Mutating an antibody Fv against an Eggerthellaceae response regulator

A tryptophan lies near the C-terminus of the target, in a helical stretch where a glutamate and a phenylalanine follow it. The target is a response regulator transcription factor from Eggerthellaceae, possibly a single domain of it. All structures and outcomes here were computed, with binding predicted by scoring modelled interfaces, and nothing was measured.

Target sequence: MSAWKNLSLRRAEPPTQGGQSLETFIDQNLVAYGAARQLSKREAEVLRLVLLGKDNQNIATAMHLAPSTVKVHMHHILQKAERSNRKELIQDFWEFS

Starting Fv: VH: EVQLVESGGGLVQPGGSLRLSCAASGFTISDYKMHWVRQAPGKGLEWVASIRLKYDKISYADSVKGRFTISADTSKNTAYLQMNSLRAEDTAVYYCARQARNFALLGLIRGGMDYWGQGTLVTVSS VL: DIQMTQSPSSLSASVGDRVTITCRASQSIIDFLAWYQQKPGKAPKLLIYSADNLQSGVPSRFSGSRSGTDFTLTISSLQPEDFATYYCQQNFNPPRTFGQGTKVEIK

Here is the predicted structure of the unmutated complex.
């Protein structure tokens, strides 16, 4: 059993060693994506947690930020990626990768 | 109806060049990742190259890197594979294929190659 | 590069048999594996994408599954039209490597 940080609602799969593989895939591609979309270091950190399926409250807790600050980062990421919502942003990353 | 039609195959001497075309209809090639896949006679499938025009992303197999160039012309809705410095081991049927754009929230779904051409034969022989 | 080890390389089976073909990735590829069918002289045909999603128009007797880095294609009741060569392919990272293929022959 592996496979991982299973963020798709299409599969009810438990976390596995594959979570490292998903994180590895994201980390390998996030630097290039962040450069292509001109993301700041903080914005890239927020996006990483979005790609791992964290909601804004979980991101705020993990990054020691106010939830309102996470919302501001999300707005900036969406503007830089030229996307309207979280789903489109995630799709943009996966198609880039 | 989605269709892919390869052309440009033929007999060529080692060290020669050939350009393959993949004419697409029923979809816009700039919306999809496009692939070239080859199959030597009696052998299995080998991925060769891919292009995703929207993101200016191109990838090659190590066996062809530096010799082959994938490109596309959106005005003709056609992908190309320029093959230079051809070798006997490049002898194969060359397929073009489209990658489906299946997606689930958070990106744990990735489509396969849902449409293929019928292939064009390239023979590299003295 | 990610190696895809496919087994068996060939098998003989009768109409109605349950057939399983396995593919092992040399590292985790999540669910980013597809299965293709190829008949002689024809282009490959997509059967399964992302490990276990049936492509539109493919009969329900085909199914896919994943356990870690091991992937399985199952044909629940083999039909005469299923005699072909089957390939797995990872599309996690370039190069998008294929397995060597499994030829399914009539017994």
């Amino acid at each position: 059993m592996s496979a991982w940080k299973n963020l798709s609602l299409r599969r009810a799969e438990p976390p596995t060693q594959g979570g490292q593989s998903l994180e590895t895939f994201i980390d390998q591609n996030l630097v290039a994506y962040g450069a292509a979309r001109q993301l700041s270091k903080r914005e890239a950190e927020v996006l990483r947690l979005v790609l791992l399926g964290k909601d804004n409250q979980n991101i705020a807790t993990a990054m020691h930020l106010a939830p309102s600050t996470v919302k501001v980062h999300m707005h900036h990421i969406l503007q830089k990626a030229e996307r309207s919502n979280r789903k489109e942003l995630i799709q943009d990353f996966w198609e880039f990768s | 109806e989605v269709q892919l039609v390869e052309s440009g195959g033929g007999l060529v001497q080692p060290g020669g060049s050939l350009r393959l075309s993949c004419a697409a209809s029923g979809f816009t090639i700039s919306d999809y990742k496009m692939h070239w896949v080859r199959q030597a006679p009696g052998k299995g499938l080998e991925w060769v190259a891919s292009i995703r025009l929207k993101y200016d992303k191109i990838s090659y197999a190590d066996s062809v890197k530096g010799r082959f160039t994938i490109s596309a012309d959106t005005s003709k809705n056609t992908a190309y594979l320029q093959m230079n410095s051809l070798r006997a081991e490049d002898t194969a049927v060359y397929y073009c294929a489209r990658q489906a754009r299946n997606f689930a929230l958070l990106g744990l779904i990735r489509g396969g190659m849902d449409y293929w051409g019928q292939g064009t034969l390239v023979t590299v022989s003295s | 590069d990610i190696q895809m080890t496919q087994s068996p390389s060939s098998l003989s089976a009768s109409v109605g048999d349950r057939v399983t073909i396995t593919c092992r990735a040399s590292q985790s590829i999540i669910d980013f594996l597809a299965w293709y069918q190829q008949k002689p002289g024809k282009a490959p045909k997509l059967l399964i994408y992302s490990a276990d999603n049936l492509q539109s128009g493919v009969p329900s007797r085909f199914s896919g599954s994943r356990s870690g880095t091991d992937f399985t294609l199952t044909i629940s009741s083999l039909q005469p039209e299923d005699f072909a060569t089957y390939y797995c392919q990872q599309n996690f990272n370039p190069p998008r490597t294929f397995g060597q293929g499994t030829k399914v022959e009539i017994k």

Numbering is sequential along each chain. Binder residues are marked VH or VL, and unmarked residues belong to the target. At the start, VH Arg52 and VH Arg101 formed salt bridges with Glu95, VH Phe103 and VL Phe32 lay against Trp94, and VL Phe92 met Phe25.

Round 1. With valine in place of VH Ala104 and aspartate in place of VL Phe32, the design scored below the start. The alanine, in CDR-H3, had grazed Arg10, and the phenylalanine, in CDR-L1, had rested on Trp94. The variant could not be placed reliably, but a carboxylate is plausibly a poor substitute for a ring beside tryptophan.

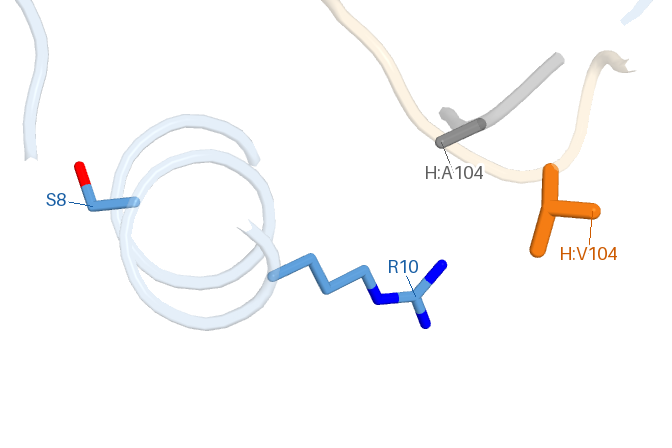
Valine in place of VH Ala104 near target Ser8 and Arg10, with the old side chain gray, the new one orange and target residues blue. Only one of the repeated predictions is pictured each time, with dashes for its possible hydrogen bonds; the discussion ignores those that don't recur across predictions.

Round 2. Valine in place of VH Lys54 and isoleucine in place of VL Asp31 were predicted to diminish binding. The CDR-H2 lysine had sat near the like charge of Arg83, and the aspartate had brushed Arg11. Removing a repulsion might have been expected to help, and with no dependable pose the loss went unexplained.

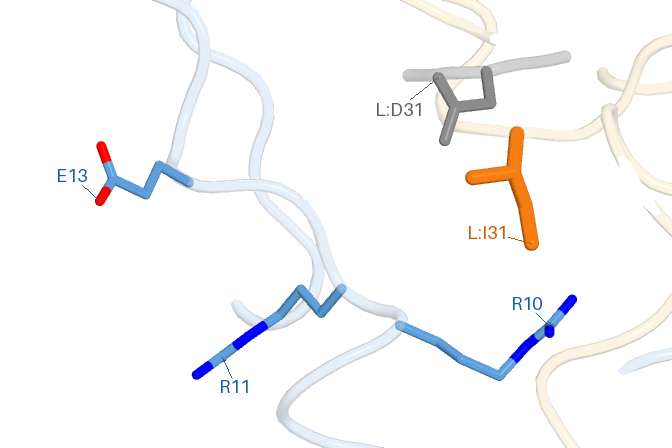
Isoleucine in place of VL Asp31, with target Arg10, Arg11 and Glu13.

Round 3. Asparagine in place of VH Leu105 and phenylalanine in place of VH Leu106 ranked about level with the start. The leucines had leaned on Lys87 and Leu7 respectively. In a shifted pose, the asparagine found no lasting partner and the phenylalanine only skimmed Ala3 and Leu7. New contacts, including VH Leu108 against Trp94, may have compensated. The starting design was retained.

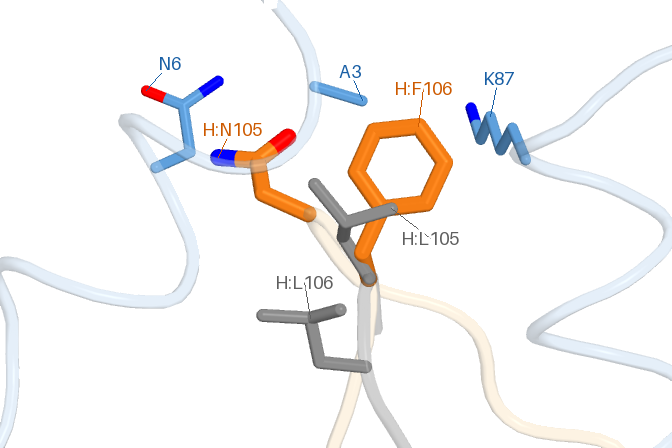
Asparagine in place of VH Leu105 and phenylalanine in place of VH Leu106, with target Ala3, Asn6 and Lys87 and the old binder laid onto the new pose.

Round 4. A design with valine in place of VL Ile30 and arginine in place of VL Asn93 was predicted to bind worse. The isoleucine had rested against Leu22, while the CDR-L3 asparagine lightly met Phe25 and Gln28. No trustworthy pose emerged, so neither the shorter side chain nor the added charge could be blamed.

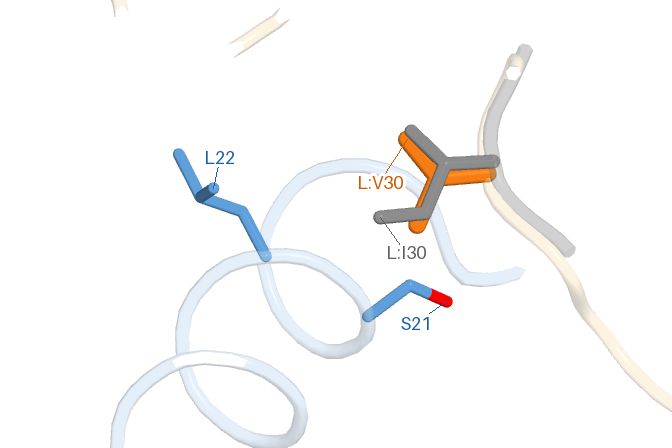
Valine in place of VL Ile30, with target Ser21 and Leu22.

Round 5. Tryptophan in place of VH Lys57, paired with alanine in place of VH Arg110, ranked lower than the start. The lysine had made glancing contact with Phe96, and the arginine with Phe25, Trp94 and Ser97. The variant's placement was uncertain, though losing these long, basic side chains near the target's C-terminus may have mattered.

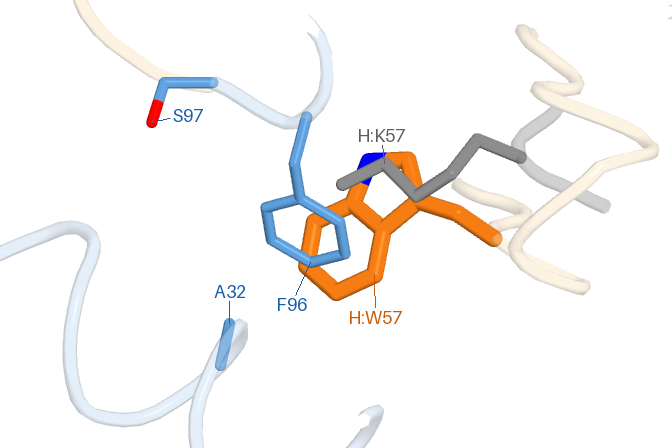
Tryptophan in place of VH Lys57, with target Ala32, Phe96 and Ser97.

Round 6. Asparagine in place of VH Arg52, leucine in place of VL Ile30 and tyrosine in place of VL Phe92 together scored above the start and were carried forward. The pose moved, and the asparagine bonded to the backbone of Glu95 while VH Lys54 took over the arginine's salt bridge. The leucine reached Ser21 and Phe25 as well as Leu22. The tyrosine stayed against Phe25 and added a hydrogen bond to the Ser21 backbone, a natural role for its hydroxyl. No single mutation could be credited.

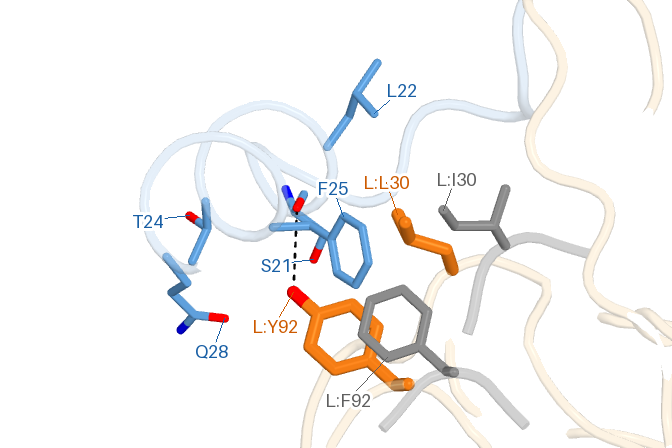
Leucine in place of VL Ile30 and tyrosine in place of VL Phe92, with target Ser21, Leu22, Thr24, Phe25 and Gln28.

Round 7. Arginine in place of VH Lys57 and aspartate in place of VL Asn91 were predicted to boost binding over the best design so far, and both were kept. Like the lysine, the arginine lay along Phe96 and bonded to its backbone, but it also hydrogen-bonded to Asn29, as its broader, donor-rich tip allows. VL position 91 had no persistent target contact before or after, so its part was unclear. Elsewhere, VL Tyr92 gained a bond to the Phe25 backbone.

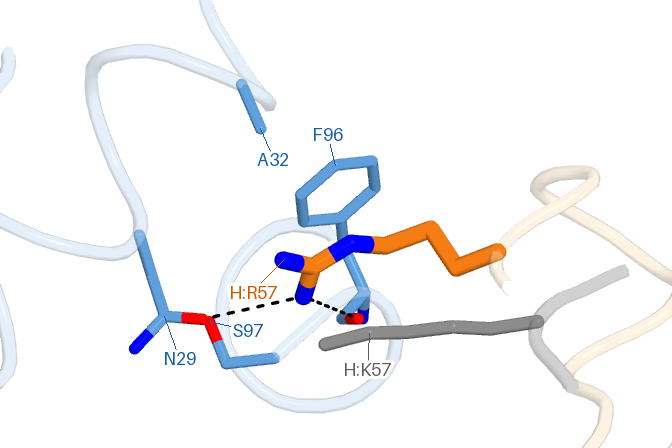
Arginine in place of VH Lys57, with target Asn29, Ala32, Phe96 and Ser97.

Round 8. Valine in place of VH Phe103 and glutamine in place of VH Leu106 left predicted binding about the same. By now the phenylalanine only brushed Gln91 and Trp94, and the leucine only Leu7, so there was probably little to lose. The pose shifted, leaving the valine without a regular partner and the glutamine against Trp4. Neither mutation was kept.

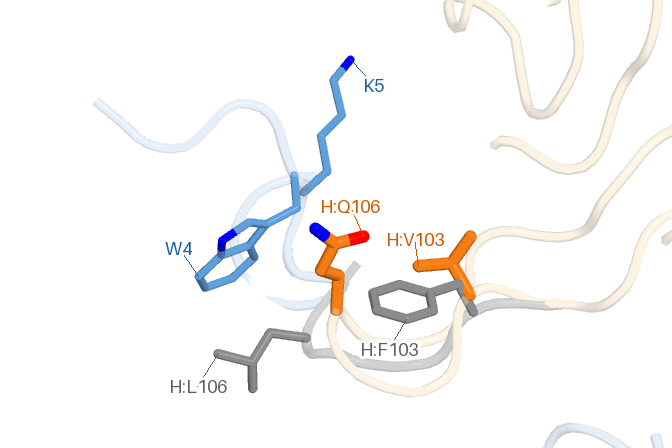
Valine in place of VH Phe103 and glutamine in place of VH Leu106, with target Trp4 and Lys5 and the old binder laid onto the new pose.

Round 9. With proline in place of VH Ala104 and glycine in place of VH Arg110, the design scored far below the best design so far. The alanine had nestled against Gln91 and bonded to it through its backbone, while the arginine lay on Trp94 and bonded to the Ser97 backbone. No reliable pose resulted. Proline restricts a loop and lacks a backbone NH, and glycine has no side chain to reach Ser97, so either could have contributed.

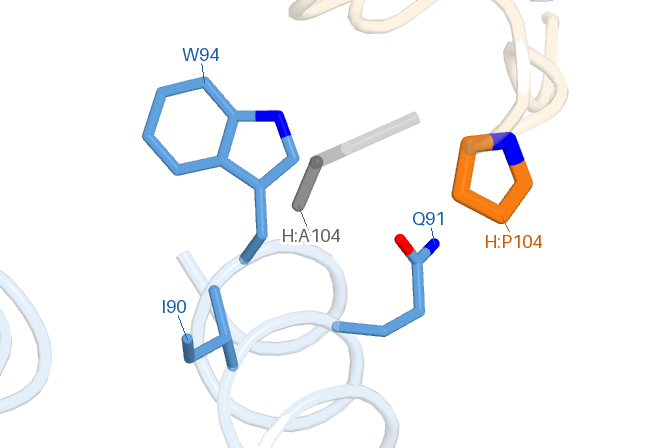
Proline in place of VH Ala104, with target Ile90, Gln91 and Trp94 and the variant laid onto the earlier pose.

Round 10. Lysine in place of VH Asn52, phenylalanine in place of VH Arg57 and lysine in place of VL Tyr92 ranked far lower. The original residues had all bonded to target backbone: the asparagine at Glu95, the arginine at Phe96, and the tyrosine at Ser21 and Phe25. Disturbing these together may explain why the model could not settle on a pose.

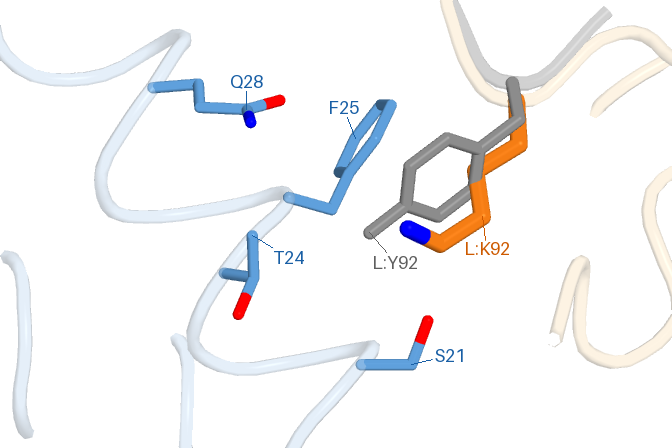
Lysine in place of VL Tyr92, with target Ser21, Thr24, Phe25 and Gln28 and the variant laid onto the earlier pose.

Round 11. Glycine in place of VH Ala104 and valine in place of VL Leu30 were predicted to bind better, giving a new best design so far. The glycine retained only faint contact with Gln91, and the valine kept Leu22 but let go of Ser21. As the pose shifted, VH Leu105 took up the backbone bond to Gln91, VH Asn102 settled against Glu95, and VH Leu106 met Ala3. Glycine's flexibility may have let CDR-H3 reseat, which would fit the poorer results with valine and proline there. The same VL valine had appeared in round 4, so its effect probably depended on context or was outweighed.

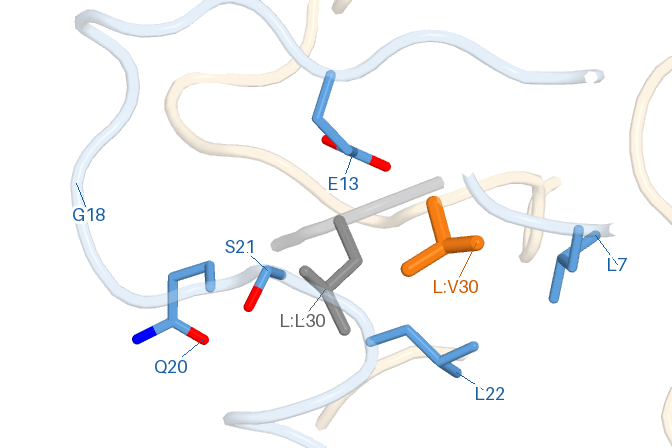
Valine in place of VL Leu30, with target Leu7, Glu13, Gly18, Gln20, Ser21 and Leu22.

Round 12. Threonine in place of VH Arg57 and glutamate in place of VH Arg110 were predicted to diminish binding greatly. The arginines had bonded to the backbone of Phe96 and Ser97 respectively. The variant had no credible placement. Threonine was probably too short, and glutamate cannot ordinarily donate a hydrogen bond to backbone oxygen.

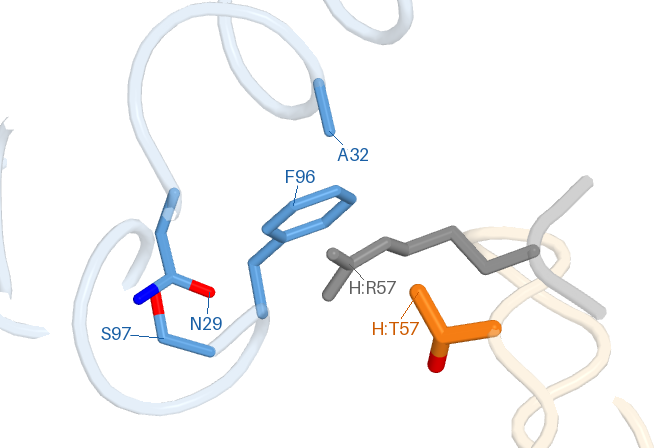
Threonine in place of VH Arg57, with target Asn29, Ala32, Phe96 and Ser97.

Round 13. A variant with arginine in place of VH Asn102 and histidine in place of VL Tyr92 scored far below the best design so far. The asparagine had hydrogen-bonded with Trp94 and Glu95, whereas in the altered pose the arginine held no consistent contact. The histidine still met Phe25 but lacked the tyrosine's bonds to the Ser21 and Phe25 backbone, perhaps because it reaches less far.

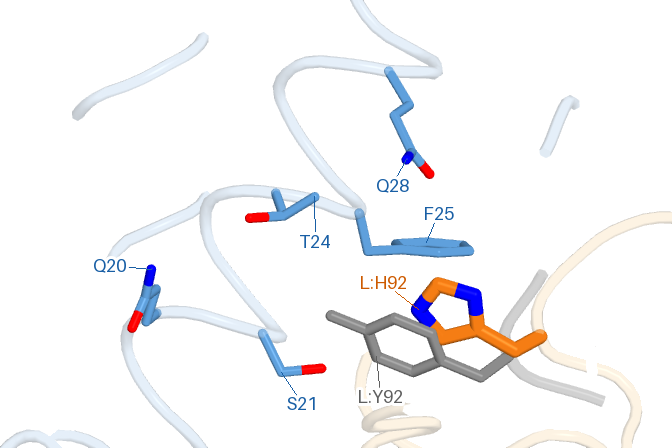
Histidine in place of VL Tyr92, with target Gln20, Ser21, Thr24, Phe25 and Gln28.

Round 14. Histidine in place of VH Asn52 and serine in place of VL Tyr92 were predicted to bind much worse. The histidine pressed against Glu95, which the asparagine had by then only grazed. The serine scarcely reached Phe25 and lost the tyrosine's backbone bonds, suggesting that a hydroxyl needs the ring to position it. VH Leu105 also lost its bond to Gln91.

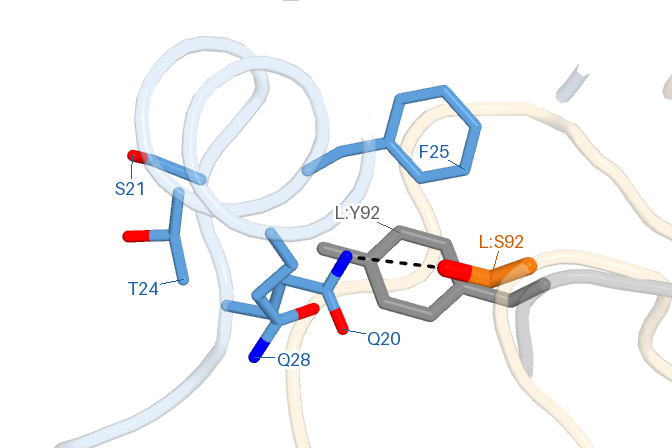
Serine in place of VL Tyr92, with target Gln20, Ser21, Thr24, Phe25 and Gln28.

Round 15. Glycine in place of VH Leu108, phenylalanine in place of VL Asp31 and phenylalanine in place of VL Tyr92 ranked far lower. The leucine had covered Ala3 and Trp94, while the glycine only skimmed Ile90 and Trp94. VL Phe31 brushed Leu7 and Arg10, where the aspartate had been unengaged. VL Phe92 lay against Gln20 and Phe25 but made no hydrogen bonds. Lost nonpolar cover and the missing hydroxyl were both plausible causes.

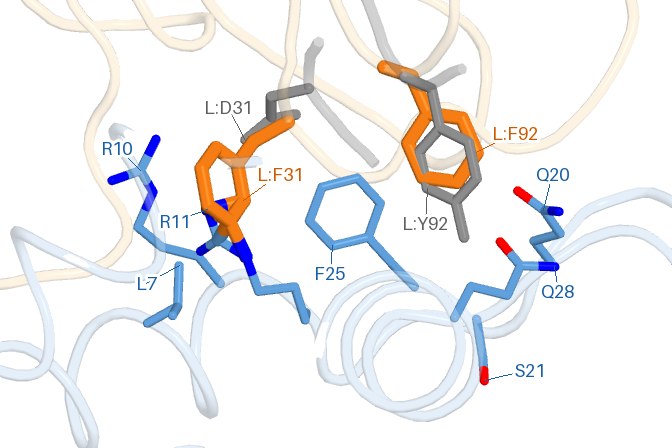
Phenylalanine in place of both VL Asp31 and VL Tyr92, with target Leu7, Arg10, Arg11, Gln20, Ser21, Phe25 and Gln28.

Round 16. With tyrosine in place of both VH Arg101 and VH Asn102, and valine in place of VH Leu108, the design was predicted to bind worse. The pose changed. VH Tyr101 met Trp4 and Glu95 and made a backbone bond with Lys5, where the arginine had merely brushed Glu95. The valine kept Trp94 and exchanged Ala3 for Trp4. VH Tyr102 turned to Lys5 and Leu7, abandoning the asparagine's bonds to Trp94 and Glu95, a loss the new contacts apparently did not repay.

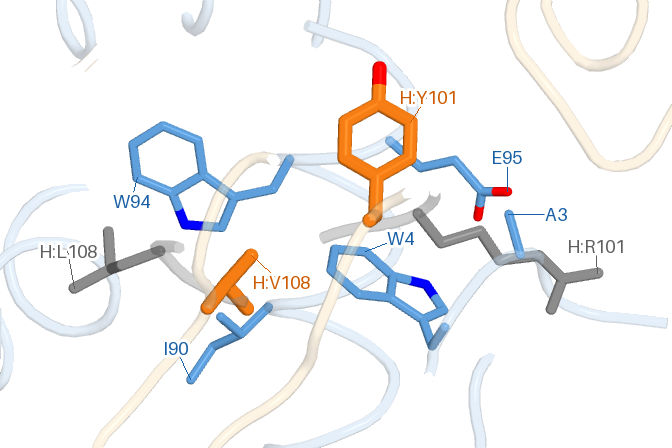
Tyrosine in place of VH Arg101 and valine in place of VH Leu108, with target Ala3, Trp4, Ile90, Trp94 and Glu95 and the old binder laid onto the new pose.

The best design overall came from round 11 and ranked far higher than the start, with a moderately confident predicted interface. It carried VH Asn52, Arg57 and Gly104, and VL Val30, Asp91 and Tyr92.

Final Fv: VH: EVQLVESGGGLVQPGGSLRLSCAASGFTISDYKMHWVRQAPGKGLEWVASINLKYDRISYADSVKGRFTISADTSKNTAYLQMNSLRAEDTAVYYCARQARNFGLLGLIRGGMDYWGQGTLVTVSS VL: DIQMTQSPSSLSASVGDRVTITCRASQSIVDFLAWYQQKPGKAPKLLIYSADNLQSGVPSRFSGSRSGTDFTLTISSLQPEDFATYYCQQDYNPPRTFGQGTKVEIK

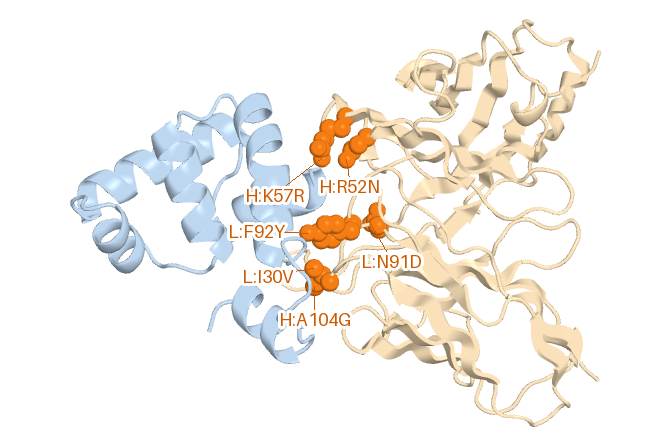
The whole final complex, with the target pale blue, the binder pale orange and side chains that differ from the start as orange spheres.

The predictions favored a binder that hydrogen-bonds to the target's backbone in two regions. Along Trp94 to Ser97, they favored arginine at VH positions 57 and 110 and a compact asparagine at VH 102, with VH Tyr55 bonding to Asp92 and covering Glu95 and Phe96. At Ser21 and Phe25, they favored tyrosine at VL 92, which supplied both a ring and a well-placed hydroxyl. Nonpolar support came from VH Leu108 at Trp94, VL Phe32 at Phe25 and a branched side chain at VL 30 beside Leu22. In the framework, VL Arg66 formed a salt bridge with Glu13.

Because mutations always came in groups, these preferences remain inferences. The predictions argued against valine or proline at VH 104, where glycine fared best, against bulky residues at VH 102, against removing the positive charge at VH 57 or 110, and against replacing VL Tyr92.